Mutating a minibinder against archease

The target is the protein archease, or possibly one domain of it.

Target sequence: MPYRLLDHTADLAIEVEAEDLEGLFVEAARAMFNEIVGDLGSVRPAEERKFELREDTLEDLLVSWLSELLFLFDVEKMLFSEFEVEIEDGTLRGRARGEKYDRERHELRTGIKSVTYHMLEIRRSEDRYKVTVVFDI

Starting binder, 83 residues: MDEIVKRILDMILSEEFNIKDEEKFKELIDIVDELEDEELREFFKRRIEIYHGSPENSPKGIAVLVRYLYLAYEYWKERKAAQ

The site spans a helical stretch of the target from D60 to E76, strand residues including K113, S114 and D136, and loop residues including T9, E55, T116 and Y117. All structures and binding effects here are computed estimates that only experiments could confirm.

Mutations always refer to the binder, and target residues are marked as such. Each mutant is compared with the parent sequence, meaning the best design so far.

Q: Binder K60 forms a salt bridge with target D60 and touches target Y117, while binder Y68 rests against target F71. How does binding shift, if at all, with K60Y and Y68R?

A: Predicted binding shifts sharply downward, and the parent stays. No reliable complex emerges. Losing either the charge pair or the aromatic contact could be responsible.

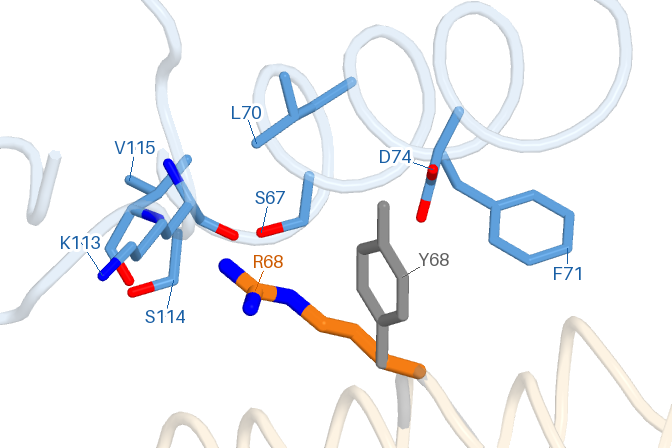
Y68R overlaid on the earlier design's pose near target F71 and D74, with the old side chain gray, the new one orange and target residues blue. The close-ups each come from a single predicted structure, whose polar contacts are dashed; a bond that most other predictions lack is treated as absent in the text.

Q: Binder A72 touches target F71, and binder W76 has no steady contact. Are A72G and W76Y likely to strengthen binding?

A: Yes, the predicted gain is large, and this becomes the parent. G72 only grazes target F71, and Y76 grazes target V75. Such faint contacts do not explain the gain.

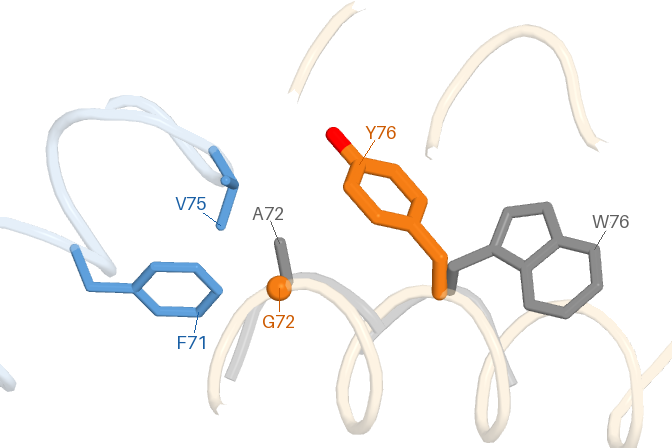
A72G and W76Y with target F71 and V75.

Q: Binder R47 pairs with target D74 and hydrogen-bonds to the target K113 backbone. Binder Y75 lies against target F71, V75 and E76. Is the binder improved by R47E and Y75L?

A: It appears not; predicted binding worsens greatly, and both are dropped. The binder finds no dependable placement. Glutamate may repel target D74, and leucine may cover less surface than tyrosine.

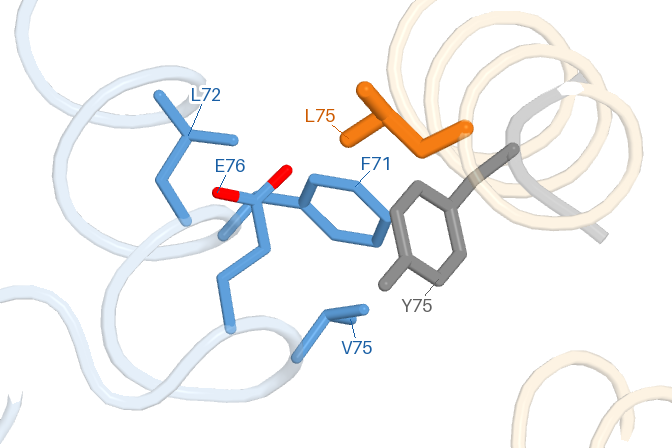
Y75L with target F71, L72, V75 and E76.

Q: Binder I50 leans on target K113, and binder Y75 covers target F71, V75 and E76. Compared with the parent sequence, do I50V and Y75E improve binding?

A: No, predicted binding declines steeply, so the parent stands. The complex cannot be modelled with confidence. Glutamate plausibly suits neither the nonpolar patch nor the acidic target E76.

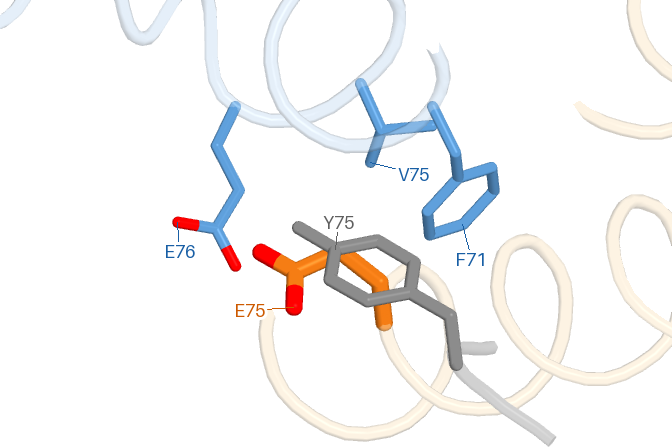
Y75E with target F71, V75 and E76.

Q: Binder R46 makes a salt bridge with target D74, and binder G61 has no steady contact. With R46Y and G61Y, does binding drop?

A: No, it is predicted to climb, and both mutations are kept. Y46 makes no steady contact, but Y61 hydrogen-bonds to target S114 and rests on target T116. Binder E56 also gains a bond to the target Y117 backbone. These additions may outweigh the lost salt bridges to target D74 and, from binder R67, to target E55.

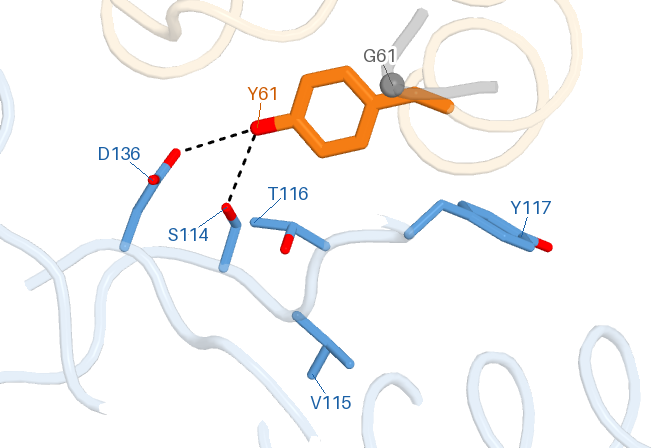
G61Y with target S114, T116, Y117 and D136.

Q: Binder Y61 engages target S114 and T116. Binder Y68 touches target F71 and hydrogen-bonds to its backbone and to target D74. Which way does binding move with Y61F and Y68R?

A: It moves far downward in the prediction, and the parent remains. No trustworthy pose results. Phenylalanine lacks the hydroxyl that bonds to target S114, and Y68R has now featured in two large losses, so either may matter.

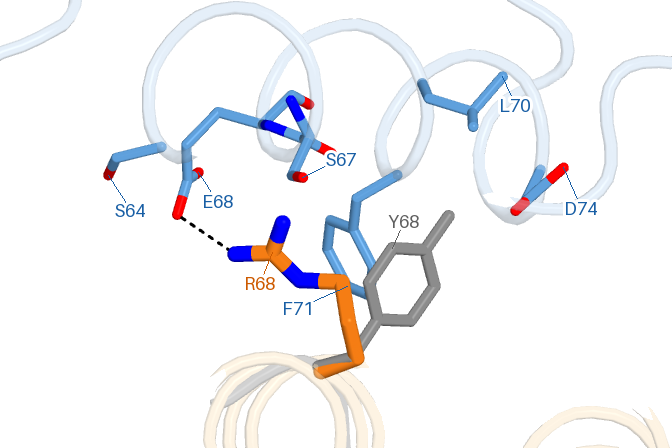
Y68R with target S67, F71 and D74.

Q: Binder F43 sits against target F71 and V75, and binder K60 contacts target D60 and Y117. Are F43M and K60H likely to strengthen binding?

A: No, they are predicted to weaken it greatly and are discarded. The binding pose is uncertain. Methionine gives up a flat aromatic face, while the shorter, mostly neutral histidine probably cannot maintain the salt bridge.

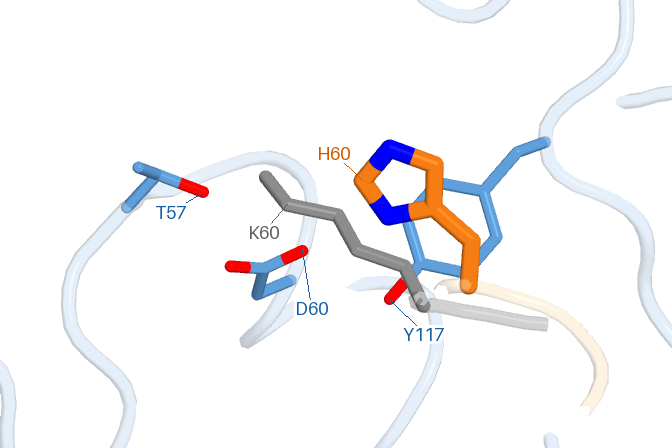
K60H overlaid on the earlier design's pose near target T57, D60 and Y117.

Q: Binder I50 touches target K113, binder L71 touches target F71, and binder Y76 skims target V75. Do I50L, L71F and Y76P improve the binder?

A: It appears not; modelled binding is far worse, and none is kept. No convincing complex forms. Proline may disrupt the binder's fourth helix, though the other two mutations could also contribute.

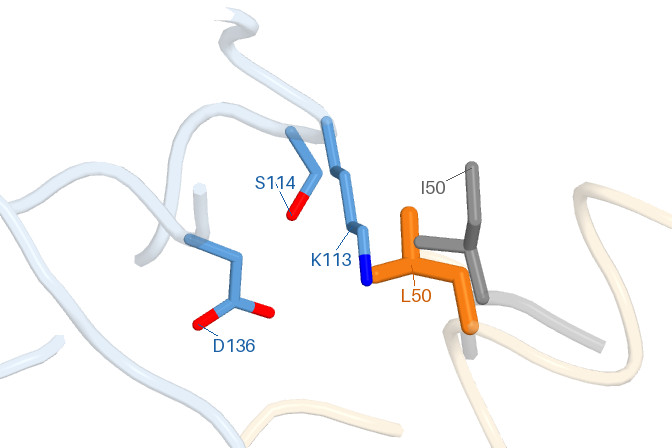
I50L overlaid on the earlier design's pose near target K113, S114 and D136.

Q: Binder R67 pairs with target E68. Binder Y75 contacts target V75 and E76 and hydrogen-bonds to the former's backbone. Do R67H and Y75K bind better than the parent sequence?

A: No, predicted binding declines heavily, leaving the parent in place. The binder again lacks a reliable position. Histidine likely forfeits the salt bridge, and a third replacement of Y75 in a large loss suggests that its ring matters.

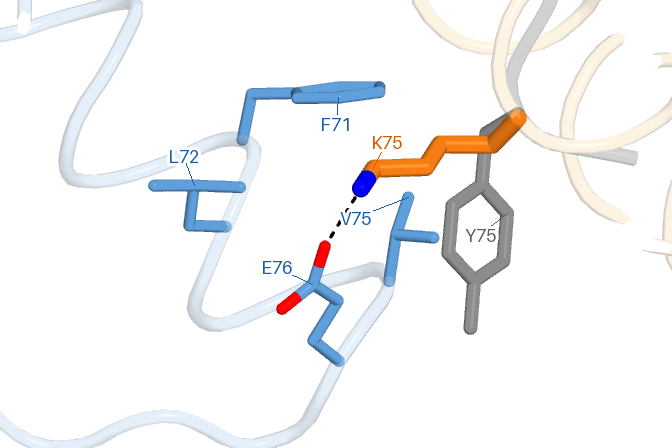
Y75K with target F71, V75 and E76.

Q: Binder Y46 has no steady contact, and binder L71 meets target F71. Judging Y46I with L71F, does binding drop?

A: Yes, the computed drop is large, and the mutant is set aside. I46 makes no steady contact either, while the new phenylalanine touches target S67, E68 and F71. Binder R67 switches from target E68 to E55, and hydrogen bonds to target T9 and Y117 disappear. The bulkier ring may be nudging the binder out of place.

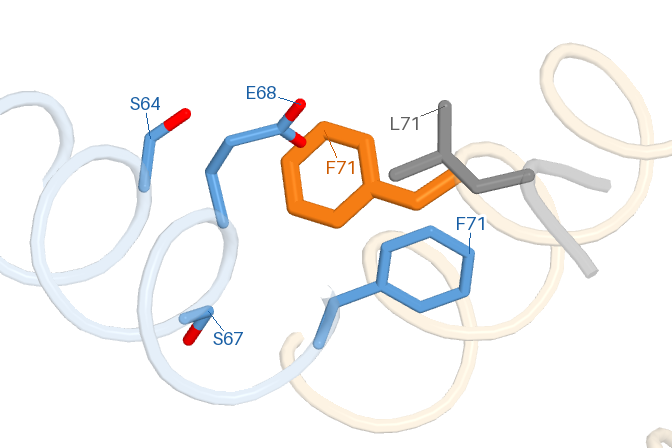
L71F with target S64, S67, E68 and F71.

Q: Binder R47 bonds to target D74 and K113, and binder E56 touches target Y117 and bonds to its backbone. How does binding shift with R47K and E56P?

A: Predicted binding shifts strongly downward, so the parent is retained. K47 preserves both interactions, but P56 has no steady contact, and the binder loses its hold on target T9 and the bond from its Y61 to target S114. Proline distorting the binder's loop is a plausible cause.

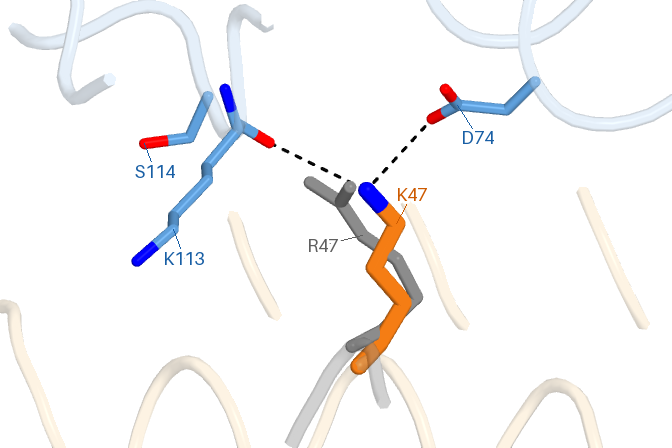
R47K with target D74, K113 and S114.

Q: Binder I50 rests on target K113, and binder Y68 contacts target F71 and D74. Are I50V and Y68M likely to strengthen binding?

A: Yes, the prediction improves, making this the parent. V50 still touches target K113. M68 gives up tyrosine's hydrogen bonds but nestles against target S67 and F71, and binder E56 adds a bond to the target H118 backbone. A flexible nonpolar chain may fit here better than tyrosine or arginine. Valine's acceptability also points to Y75E in the earlier I50V mutant's loss.

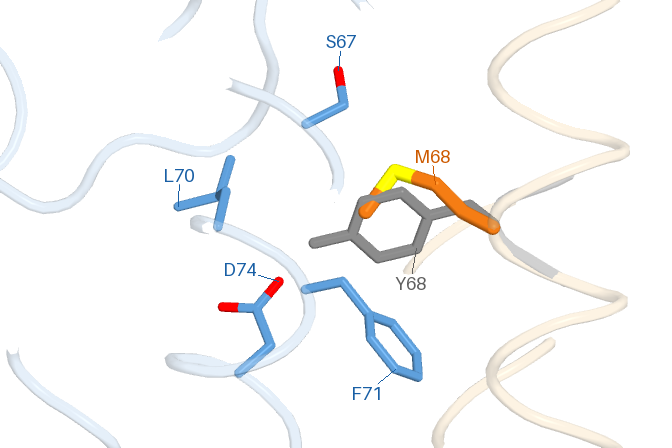
Y68M with target S67, L70, F71 and D74.

Q: Binder E56 bonds to the backbone of target Y117 and H118, and binder K60 contacts target D60 and Y117. Is the binder improved by E56L and K60Q?

A: It appears not; predicted binding worsens, and the parent stays. L56 touches target D136 instead, while Q60 keeps only target Y117. Losing both the backbone bonds and the salt bridge probably costs more than the new contacts return.

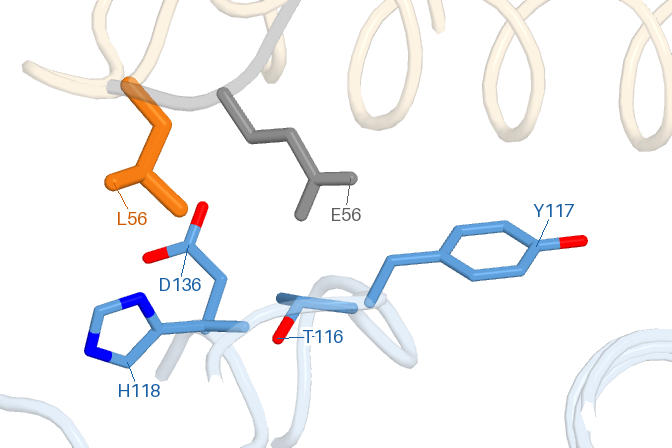
E56L with target T116, Y117, H118 and D136.

Q: Binder R47 engages target D74 and K113, binder E56 engages target Y117 and H118, and binder G72 brushes target F71. Against the parent sequence, do R47L, E56D and G72A improve binding?

A: Yes, predicted binding improves, and all three carry forward. L47 has no steady contact, so the salt bridge seems dispensable. D56 keeps the target Y117 backbone bond and touches target T116, A72 regains contact with target F71, and binder F43 reaches target D74. Closer packing may explain the gain, but no single mutation can be credited.

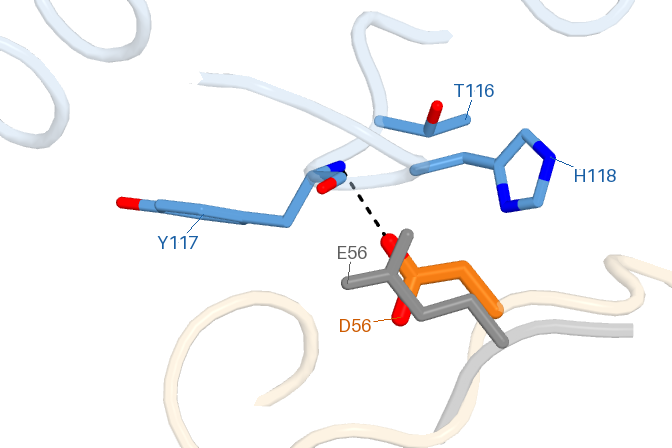
E56D with target T116, Y117 and H118.

Q: Binder Y46 grazes target D74 and K113, and binder L71 lies against target E68 and F71. With Y46L and L71F, does binding drop?

A: Yes, it is predicted to drop sharply, and neither is kept. No dependable pose is found. L71F has now appeared in three large losses, suggesting limited room, though it is never tested alone.

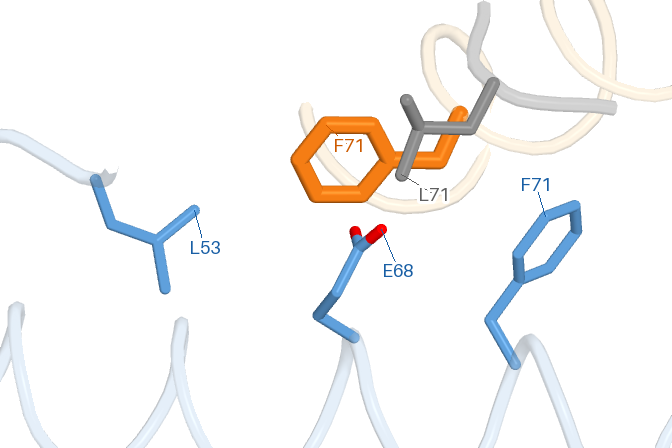
L71F with target L53, E68 and F71.

Q: Binder I4 and V32, in the first two helices, have no steady target contact. How does binding shift, if at all, with I4V and V32A?

A: Predicted binding stays about level, and the parent is unchanged. Neither smaller side chain engages the target, which probably explains the indifference.

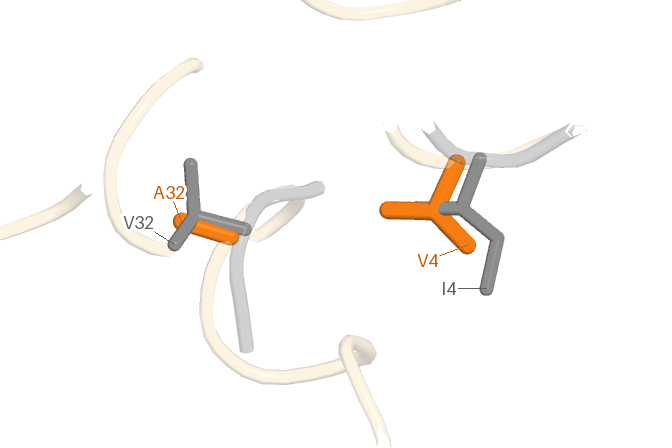
I4V and V32A, with no target residue close enough to draw.

Q: Binder Y46 skims target D74 and K113, binder K60 contacts target D60 and Y117, and binder Y61 contacts target S114, T116 and D136. Are Y46R, K60R and Y61H likely to strengthen binding?

A: No, they are predicted to weaken it and are not adopted. R46 has no steady contact, and R60 preserves lysine's partners. H61 keeps target S114 and T116 but trades the hydrogen bond to target D136 for one to the target V115 backbone. Its shorter reach may contribute.

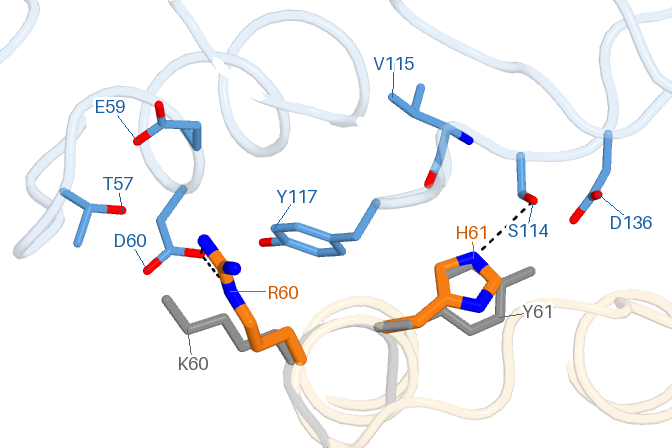
Y61H and K60R with target D60, S114, V115, Y117 and D136.

Q: Binder I4 and E16 have no steady contact, and binder A72 touches target F71. Do I4V, E16K and A72G improve the binder?

A: It appears not; predicted binding is far worse, with no reliable pose, and the parent stays. I4V appeared in a neutral mutant and A72G in a large gain, so E16K or the changed surroundings may be responsible. The contacts cannot settle it.

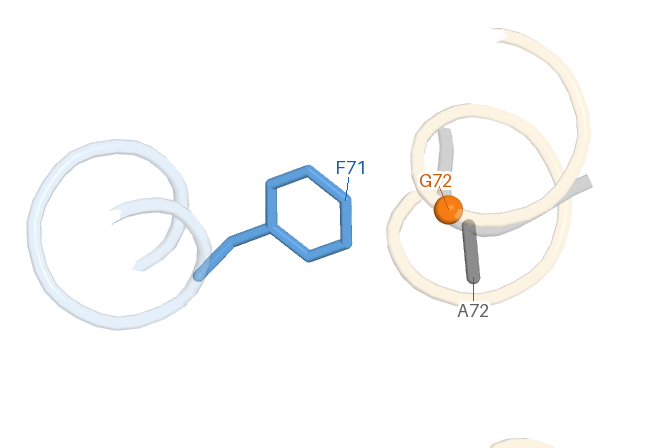
A72G overlaid on the earlier design's pose near target F71.

The best design carries R46Y, R47L, I50V, E56D, G61Y, Y68M and W76Y, with position 72 back at alanine. It is predicted to bind far better than the start, through a confidently modelled interface.

Final sequence: MDEIVKRILDMILSEEFNIKDEEKFKELIDIVDELEDEELREFFKYLIEVYHGSPDNSPKYIAVLVRMLYLAYEYYKERKAAQ

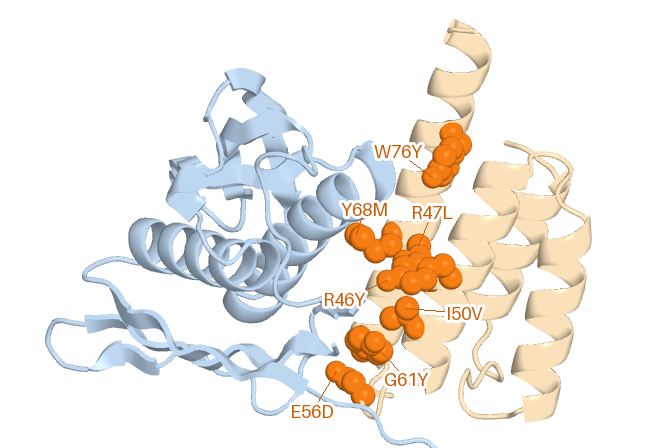
The whole final complex, with the target pale blue, the binder pale orange and side chains that differ from the start as orange spheres.

The predictions favor nonpolar cover over target F71 and V75, supplied by binder F43, L71, A72 and Y75, with M68 nearby against target S67. They favor positive side chains at binder 60 and 67, facing target D60 and target E55 and E68, respectively. Along the target's strands and loops, they favor valine at binder 50 against target K113, tyrosine at 61 to hydrogen-bond with target S114 and D136, and a short acidic residue at 56 to meet the target Y117 backbone. Salt bridges to target D74 appear optional.

The predictions disfavor replacing binder Y75 or K60, arginine at 68, phenylalanine at 71, and proline at 56 or 76. Because every mutant combines mutations, these preferences remain inferences.